# Nanobody substitutions against an archaeal MIP18 family-like protein

An arginine projects from a helix of the target, an archaeal MIP18 family-like domain-containing protein, and meets both tryptophan rings and an aspartate on the starting nanobody. Polar side chains share its helix, and a hydrophobic patch lies alongside.

Target sequence: MKPRHYQALSRRVVRMLNGWKDPHNEVAYTATKAMTAVEIGQDGHIEMTIQPARPHCPCCLLDLRSLHQKTASIKGVTNVTITVTGVPASERWTREVNG

Starting nanobody (VHH): EVQLVESGGRLVRTGGSLRLSCAASGLISSTWWSSWFRQAPGKEREVVADIASIFDYTWHADFVKGRFTISRDNAKNTVYLQMNSLKPEDTAVYYCARADLDPDSDLWHWGQGTQVTVSS

Co-folded model of the target and the binder:
């Protein structure tokens, strides 16, 4: 990918994440520290690592599925992987968020 | 209105190190995107590194990866570019640029540039 296209893609992703809010308190994820890593690949593969604040909350899982869909809709994104950490069933959450 | 001032550019020897600073003043959004660009004589401007005010997001172009590091000090409203293992081909005018993340705007603010010259 050309550097200018990669910069534009990266900015679109970060801008979307800046506006994404926690479903429980409507505080941006940027203020809650739930998102611990973001990787924006040269091929358009977006990887995000998220530690949910509430490990047993179905609305948090649905929110992450919505985040996956929203990220996948961004111009230049080819694939999205969200890794869930810090909860008892983190592997199941990860499969379900990406599925 | 945001104003950006670059500083720190100077003449250094090959293999040397230099830190550039980009101080922001004026109406500063708490969420922003900033980049370092460079332009060598007769060449097109190229992006060197990006940083966002949110997450620990950074990115470095392949031609500087492992040698340059972008960083920020939010208390000073300043973005830095640490430049190590400098080569003559790093000679350029270095610019910082900033855009807000909150407003849905593509408006970029640019600094005036700072000259970096790497001698053999």
């Amino acid at each position: 990918m050309k550097p200018r296209h990669y910069q534009a893609l990266s900015r679109r992703v970060v801008r979307m994440l800046n506006g994404w809010k926690d479903p429980h308190n409507e505080v941006a994820y940027t203020a809650t520290k739930a998102m611990t890593a973001v990787e924006i690949g040269q091929d358009g593969h977006i990887e995000m690592t998220i530690q949910p604040a509430r490990p047993h909350c179905p609305c948090c899982l649905l929110d992450l599925r919505s985040l996956h869909q929203k990220t996948a809709s961004i111009k230049g994104v080819t694939n999205v992987t969200i890794t869930v950490t810090g909860v008892p069933a983190s592997e199941r959450w990860t499969r379900e968020v990406n599925g | 209105e945001v104003q950006l001032v670059e500083s720190g550019g100077r003449l250094v020897r090959t293999g040397g190190s230099l830190r550039l600073s980009c101080a922001a003043s004026g109406l500063i959004s708490s969420t922003w995107w900033s980049s370092w660009f460079r332009q060598a004589p007769g060449k097109e401007r190229e992006v060197v590194a990006d940083i966002a005010s949110i997450f620990d997001y950074t990115w470095h172009a392949d031609f500087v990866k492992g040698r340059f590091t972008i960083s920020r000090d939010n208390a000073k409203n300043t973005v830095y570019l640490q430049m190590n293992s400098l080569k003559p081909e790093d000679t350029a005018v270095y610019y910082c640029a900033r855009a807000d993340l909150d407003p849905d705007s593509d408006l970029w603010h640019w600094g005036q540039g700072t000259q970096v010259t790497v001698s053999s």

All structures and outcomes here are computed rather than measured, with binding predicted from a model's interface score. Residues are numbered sequentially along each chain, not by an antibody scheme.

That arginine is target R11, and the patch comprises target V14, L17, T30, M35 and V38. Each candidate is made from the incumbent, the best design so far, and compared with it.

## W33Y + D50K

W33Y + D50K is predicted to be deleterious. In the incumbent, W33 lies against target S10, R11 and V14, while D50 hydrogen-bonds to target Q7. The candidate has no reliable pose, perhaps because of the smaller ring, the charge reversal or both.

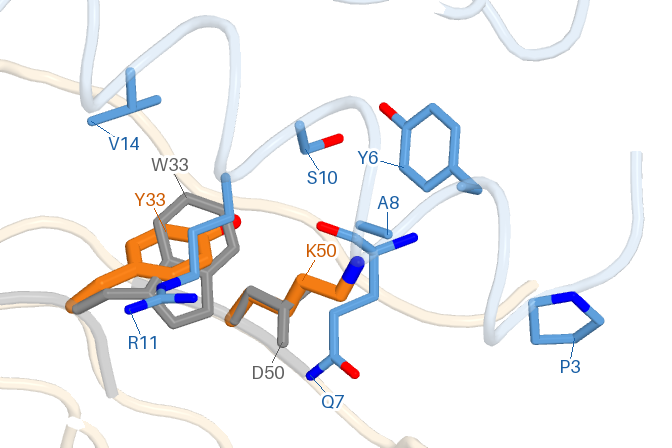
W33Y + D50K overlaid on the earlier pose near target Q7, S10, R11 and V14, with old side chains gray, new ones orange and target residues blue. Dashes in these pictures mark polar contacts in a single prediction; some don't hold up in repeat predictions, and the text doesn't count them.

## A52F + D102Y

Predicted affinity is lower with A52F + D102Y. Binder A52 only grazes target V14, as binder D102 does target N18. The model cannot place the candidate confidently, and one or both positions may lack room for a ring.

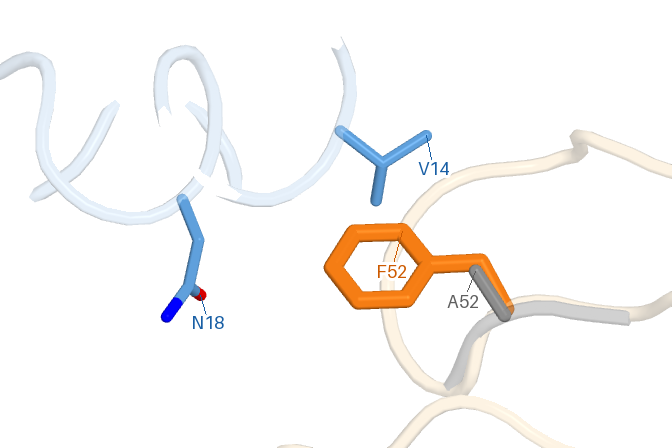
A52F overlaid on the earlier pose, beside target V14 and N18.

## I54V

The modelled interface improves with I54V, which becomes the incumbent. Shortening this CDR2 side chain exchanges packing against target V14 and N18 for contact with target T30, possibly letting the loop settle better onto the patch.

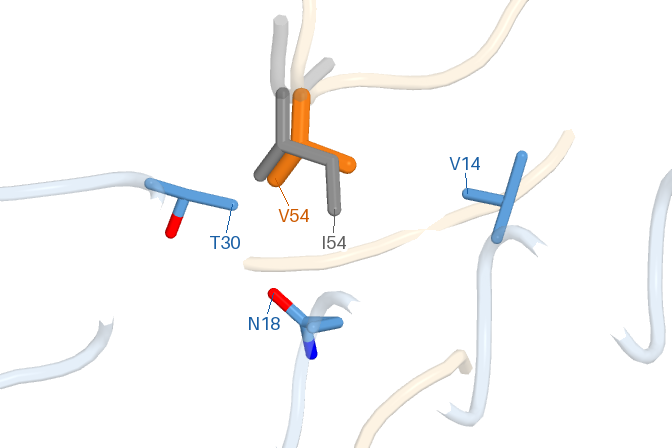
I54V with target V14, N18 and T30.

## F55S + D102Y

F55S + D102Y is predicted to weaken binding greatly. The incumbent's F55 covers the hydrophobic patch, and its D102 now hydrogen-bonds to target N18. No dependable pose emerges. Serine probably leaves the patch uncovered, though the tyrosine may also contribute.

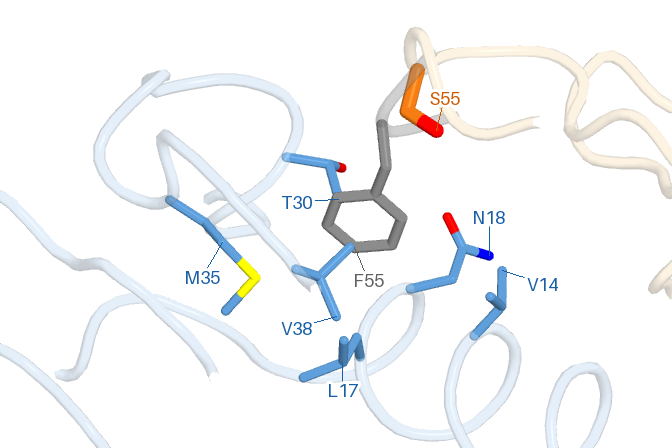
F55S overlaid on the earlier pose, facing target V14, L17, T30, M35 and V38.

## D50G + D102R

D50G + D102R is far inferior by the score. It removes the carboxylates that hydrogen-bond to target Q7 and N18, and its placement is uncertain. Glycine offers no side chain, and arginine may be repelled by this basic helix.

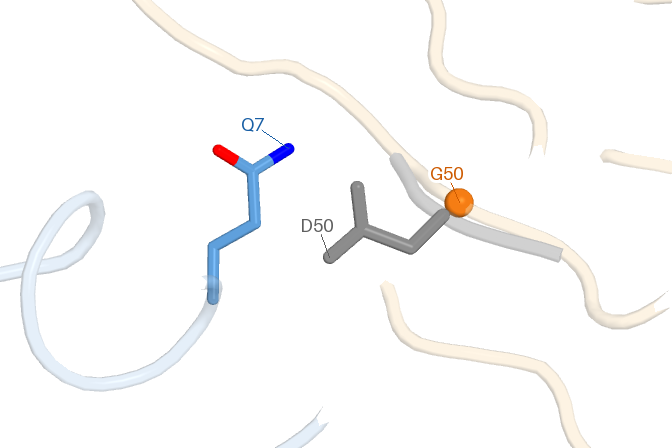
D50G overlaid on the earlier pose, beside target Q7.

## W108F

W108F is predicted to weaken binding. In CDR3, W108 rests against target R11, a pairing that typically benefits from a broad aromatic face. Without a trustworthy pose for the candidate, the contacts cannot explain the loss.

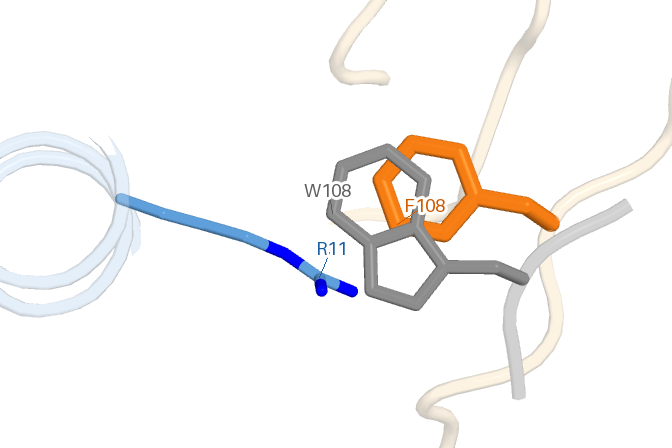
W108F beside target R11.

## S35I + F55R

The modelled interface deteriorates sharply with S35I + F55R. Isoleucine cannot reproduce the hydrogen bond from binder S35 to target Q7, and arginine brings a charge to the position facing the hydrophobic patch. Either could explain why the pose is unresolved.

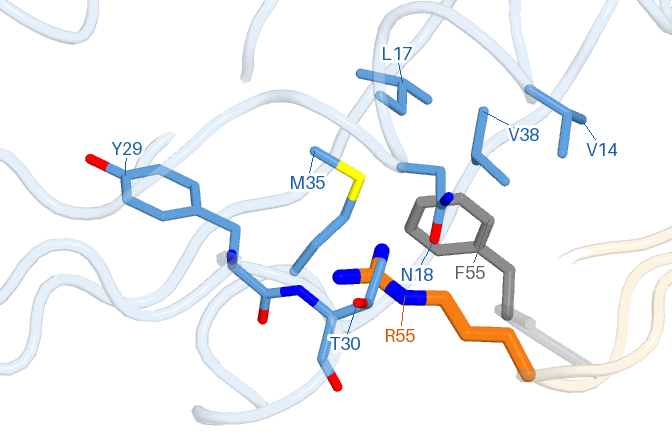
F55R overlaid on the earlier pose, near target V14, L17, T30, M35 and V38.

## I28T + W108Y

I28T + W108Y is predicted to be deleterious. Binder position 28 has no persistent target contact before or after. Binder Y108 only brushes target Q7 and R11, so reduced packing is a plausible cause, despite a new backbone hydrogen bond between binder D106 and target R11.

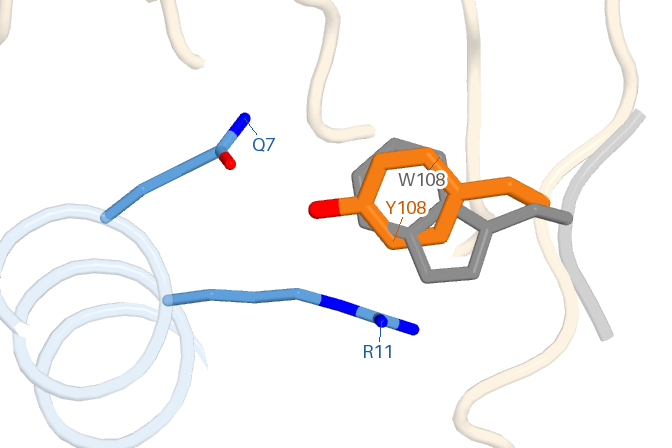
W108Y with target Q7 and R11.

## V54M + F55V

Predicted affinity is lower for V54M + F55V. The incumbent's V54 touches target T30 while its F55 spans the patch, but the candidate cannot be placed reliably. Valine may be too short at 55, or methionine too long at 54.

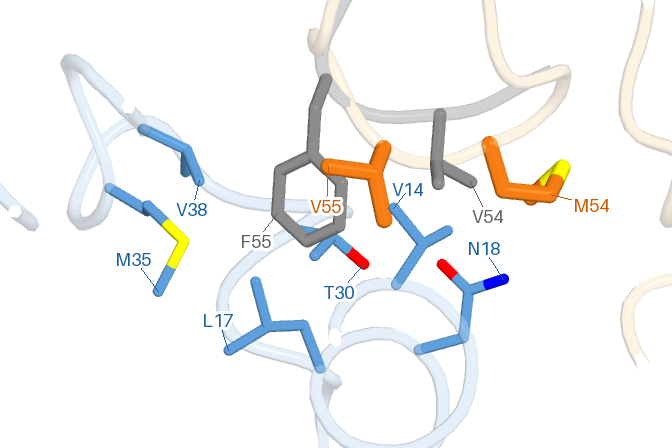
V54M + F55V near target V14, L17, T30, M35 and V38.

## D102E

D102E is inferior by the score. Where D102 hydrogen-bonds to target N18, the glutamate merely skims target R15, and binder D104 loses its salt bridge to that arginine. Charge is unchanged, which suggests that side-chain length matters here.

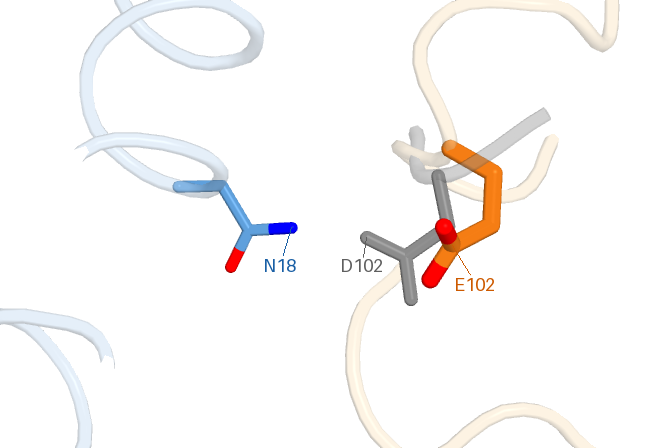
D102E beside target N18.

## P103T + W108F

P103T + W108F is predicted to be beneficial, and both substitutions are carried forward. Binder T103 keeps the backbone hydrogen bond to target R15, and F108 keeps the packing against target R11. Binder W33 gains contact with target Q7, and binder D100 a backbone hydrogen bond to R15. Meanwhile, binder V47 and L101 lose packing against target Q7 and V14 respectively, and binder D104 loses its salt bridge.

W108F alone is deleterious in the same background, so P103T makes the difference, perhaps by freeing CDR3 from the constraint of proline.

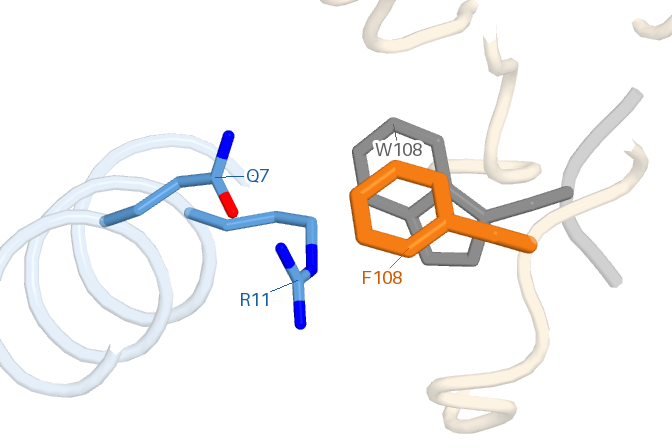
W108F with target Q7 and R11.

## T31S + F55L

Predicted affinity is higher with T31S + F55L, the new incumbent. Binder S31 retains the hydrogen bond to target N18 but not the packing. Binder L55 touches target V14 and T30, giving up L17, and binder V54 leaves T30. Gains elsewhere may outweigh these losses: binder V47 returns to target Q7, and binder D102 hydrogen-bonds to N18.

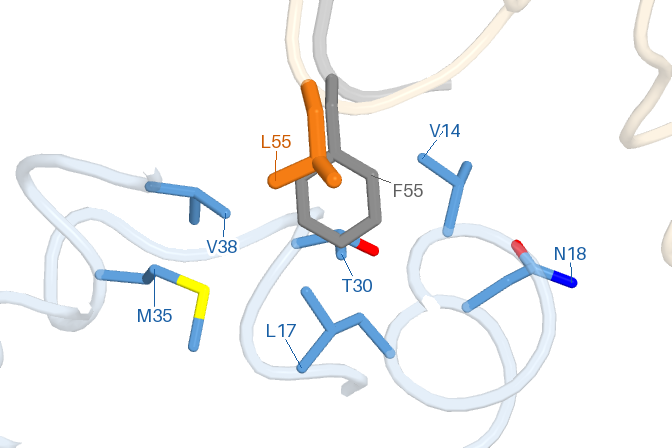
F55L facing target V14, L17, T30, M35 and V38.

## L55I + S105A

L55I + S105A is predicted to be strongly deleterious. Binder I55 adds contact with target L17 and a backbone hydrogen bond to target N18, while the backbone bond at binder position 105 moves from target R15 to R11. The cost may lie farther away, where binder W33 and S35 disengage from target Q7, and binder F37 from target R4.

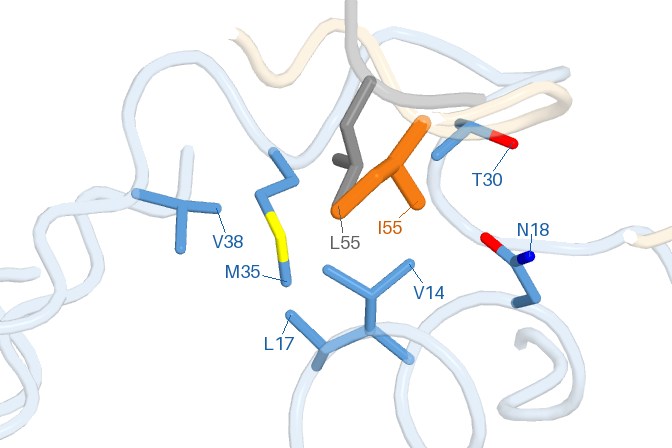
L55I near target V14, L17, N18 and T30.

## S34M + S105T

S34M + S105T is predicted to strengthen binding and becomes the incumbent. Binder position 34 has no stable target contact in either form, and T105 preserves the backbone hydrogen bond to target R15. Binder L55 now reaches target M35 and V38, suggesting an indirect effect on how the nanobody sits.

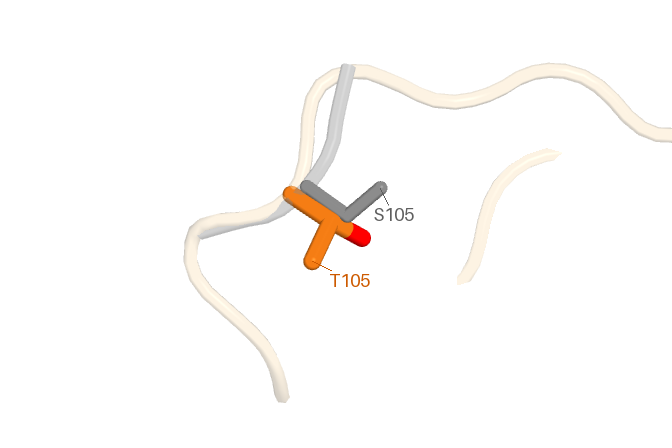
S105T, with no target residue close enough to draw.

## Y57F

Y57F is predicted to be neutral, so the incumbent keeps its tyrosine. Packing replaces the hydrogen bond to target S10, the ring stays on target V14, and binder V54 regains target T30. The hydroxyl appears dispensable.

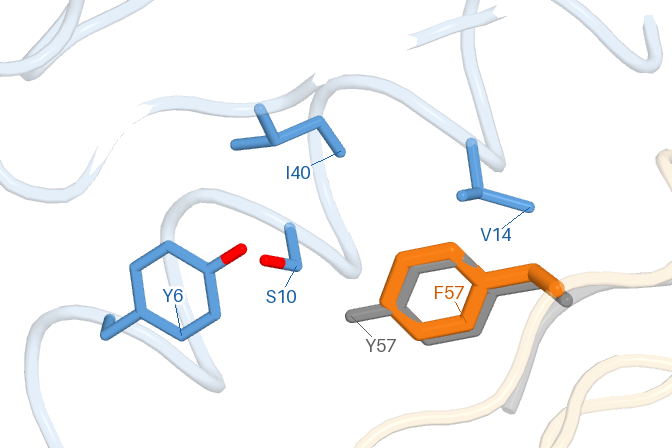
Y57F with target Y6, S10, V14 and I40.

## S31D + D50N

The modelled interface deteriorates markedly with S31D + D50N. Binder D31 and N50 still touch target N18 and Q7 respectively, but neither keeps its hydrogen bond. Framework residues F37 and V47 also leave target R4. New packing by binder V54 on target T30 and L101 on target V14 apparently cannot compensate.

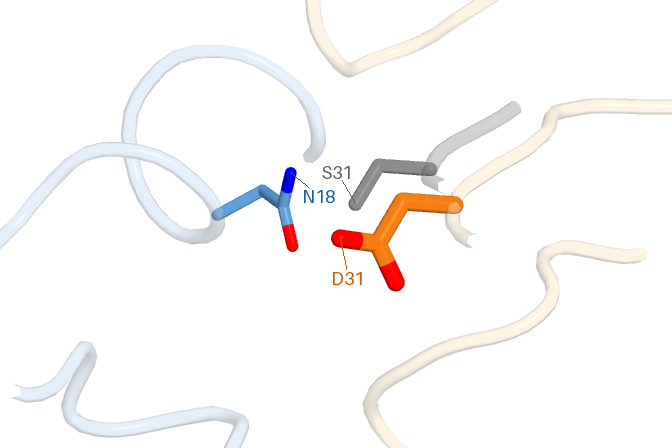
S31D beside target N18.

## D50Y + D102R

Predicted affinity is much lower with D50Y + D102R. The aspartates that bond to target Q7 and N18 give way to bulky side chains, and no convincing pose results. Crowding, lost hydrogen bonds and charge repulsion are all possible causes.

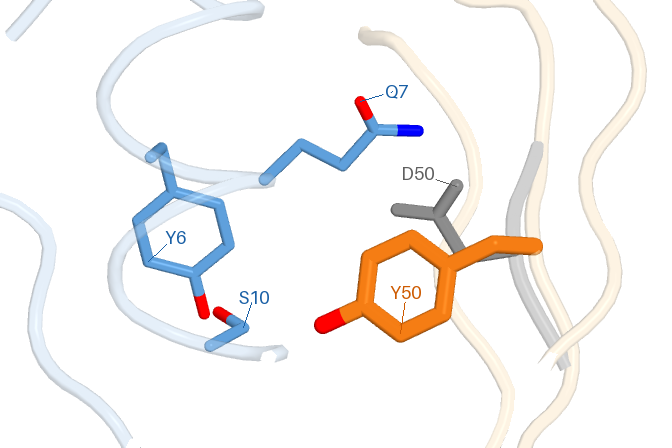
D50Y overlaid on the earlier pose, near target Y6, Q7 and S10.

## T31S + S34M + I54V + F55L + P103T + S105T + W108F

The best design overall combines these substitutions. It is far superior to the start by the score, and its interface is confidently predicted.

Final sequence: EVQLVESGGRLVRTGGSLRLSCAASGLISSSWWMSWFRQAPGKEREVVADIASVLDYTWHADFVKGRFTISRDNAKNTVYLQMNSLKPEDTAVYYCARADLDTDTDLFHWGQGTQVTVSS

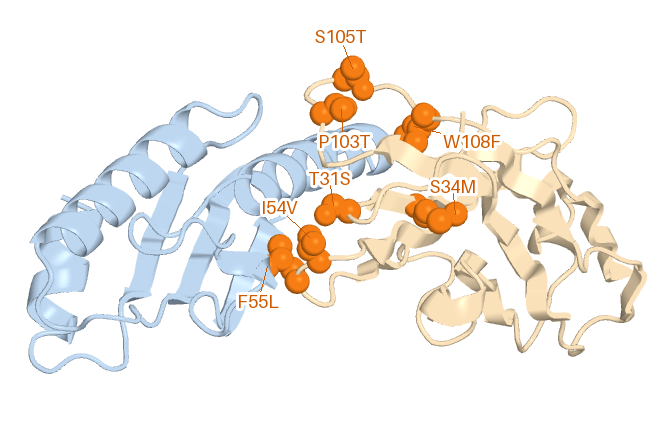
The final complex, with the target pale blue, the binder pale orange and side chains that differ from the start as orange spheres.

## What the predictions favor

Along the target helix, the predictions favor short hydrogen-bonding side chains: binder S35 and D50 for target Q7, and binder S31 and D102 for target N18. Target R11 takes aromatic packing from binder W33 and F108 and a salt bridge from D106, although F108 is favored only alongside T103. Target R15 is held through backbone hydrogen bonds at CDR3 positions 100, 103 and 105.

The hydrophobic patch suits leucine or phenylalanine at binder position 55, with valine at 54 and an aromatic ring at 57. Binder F37, V47 and W59 add nonpolar cover at the start of the helix.

The predictions disfavor lengthening D102 to glutamate. They also disfavor candidates that replace D50, put a bulky residue at 102, or place a polar, charged or β-branched residue at 55, though that evidence comes from paired substitutions whose separate effects are unknown.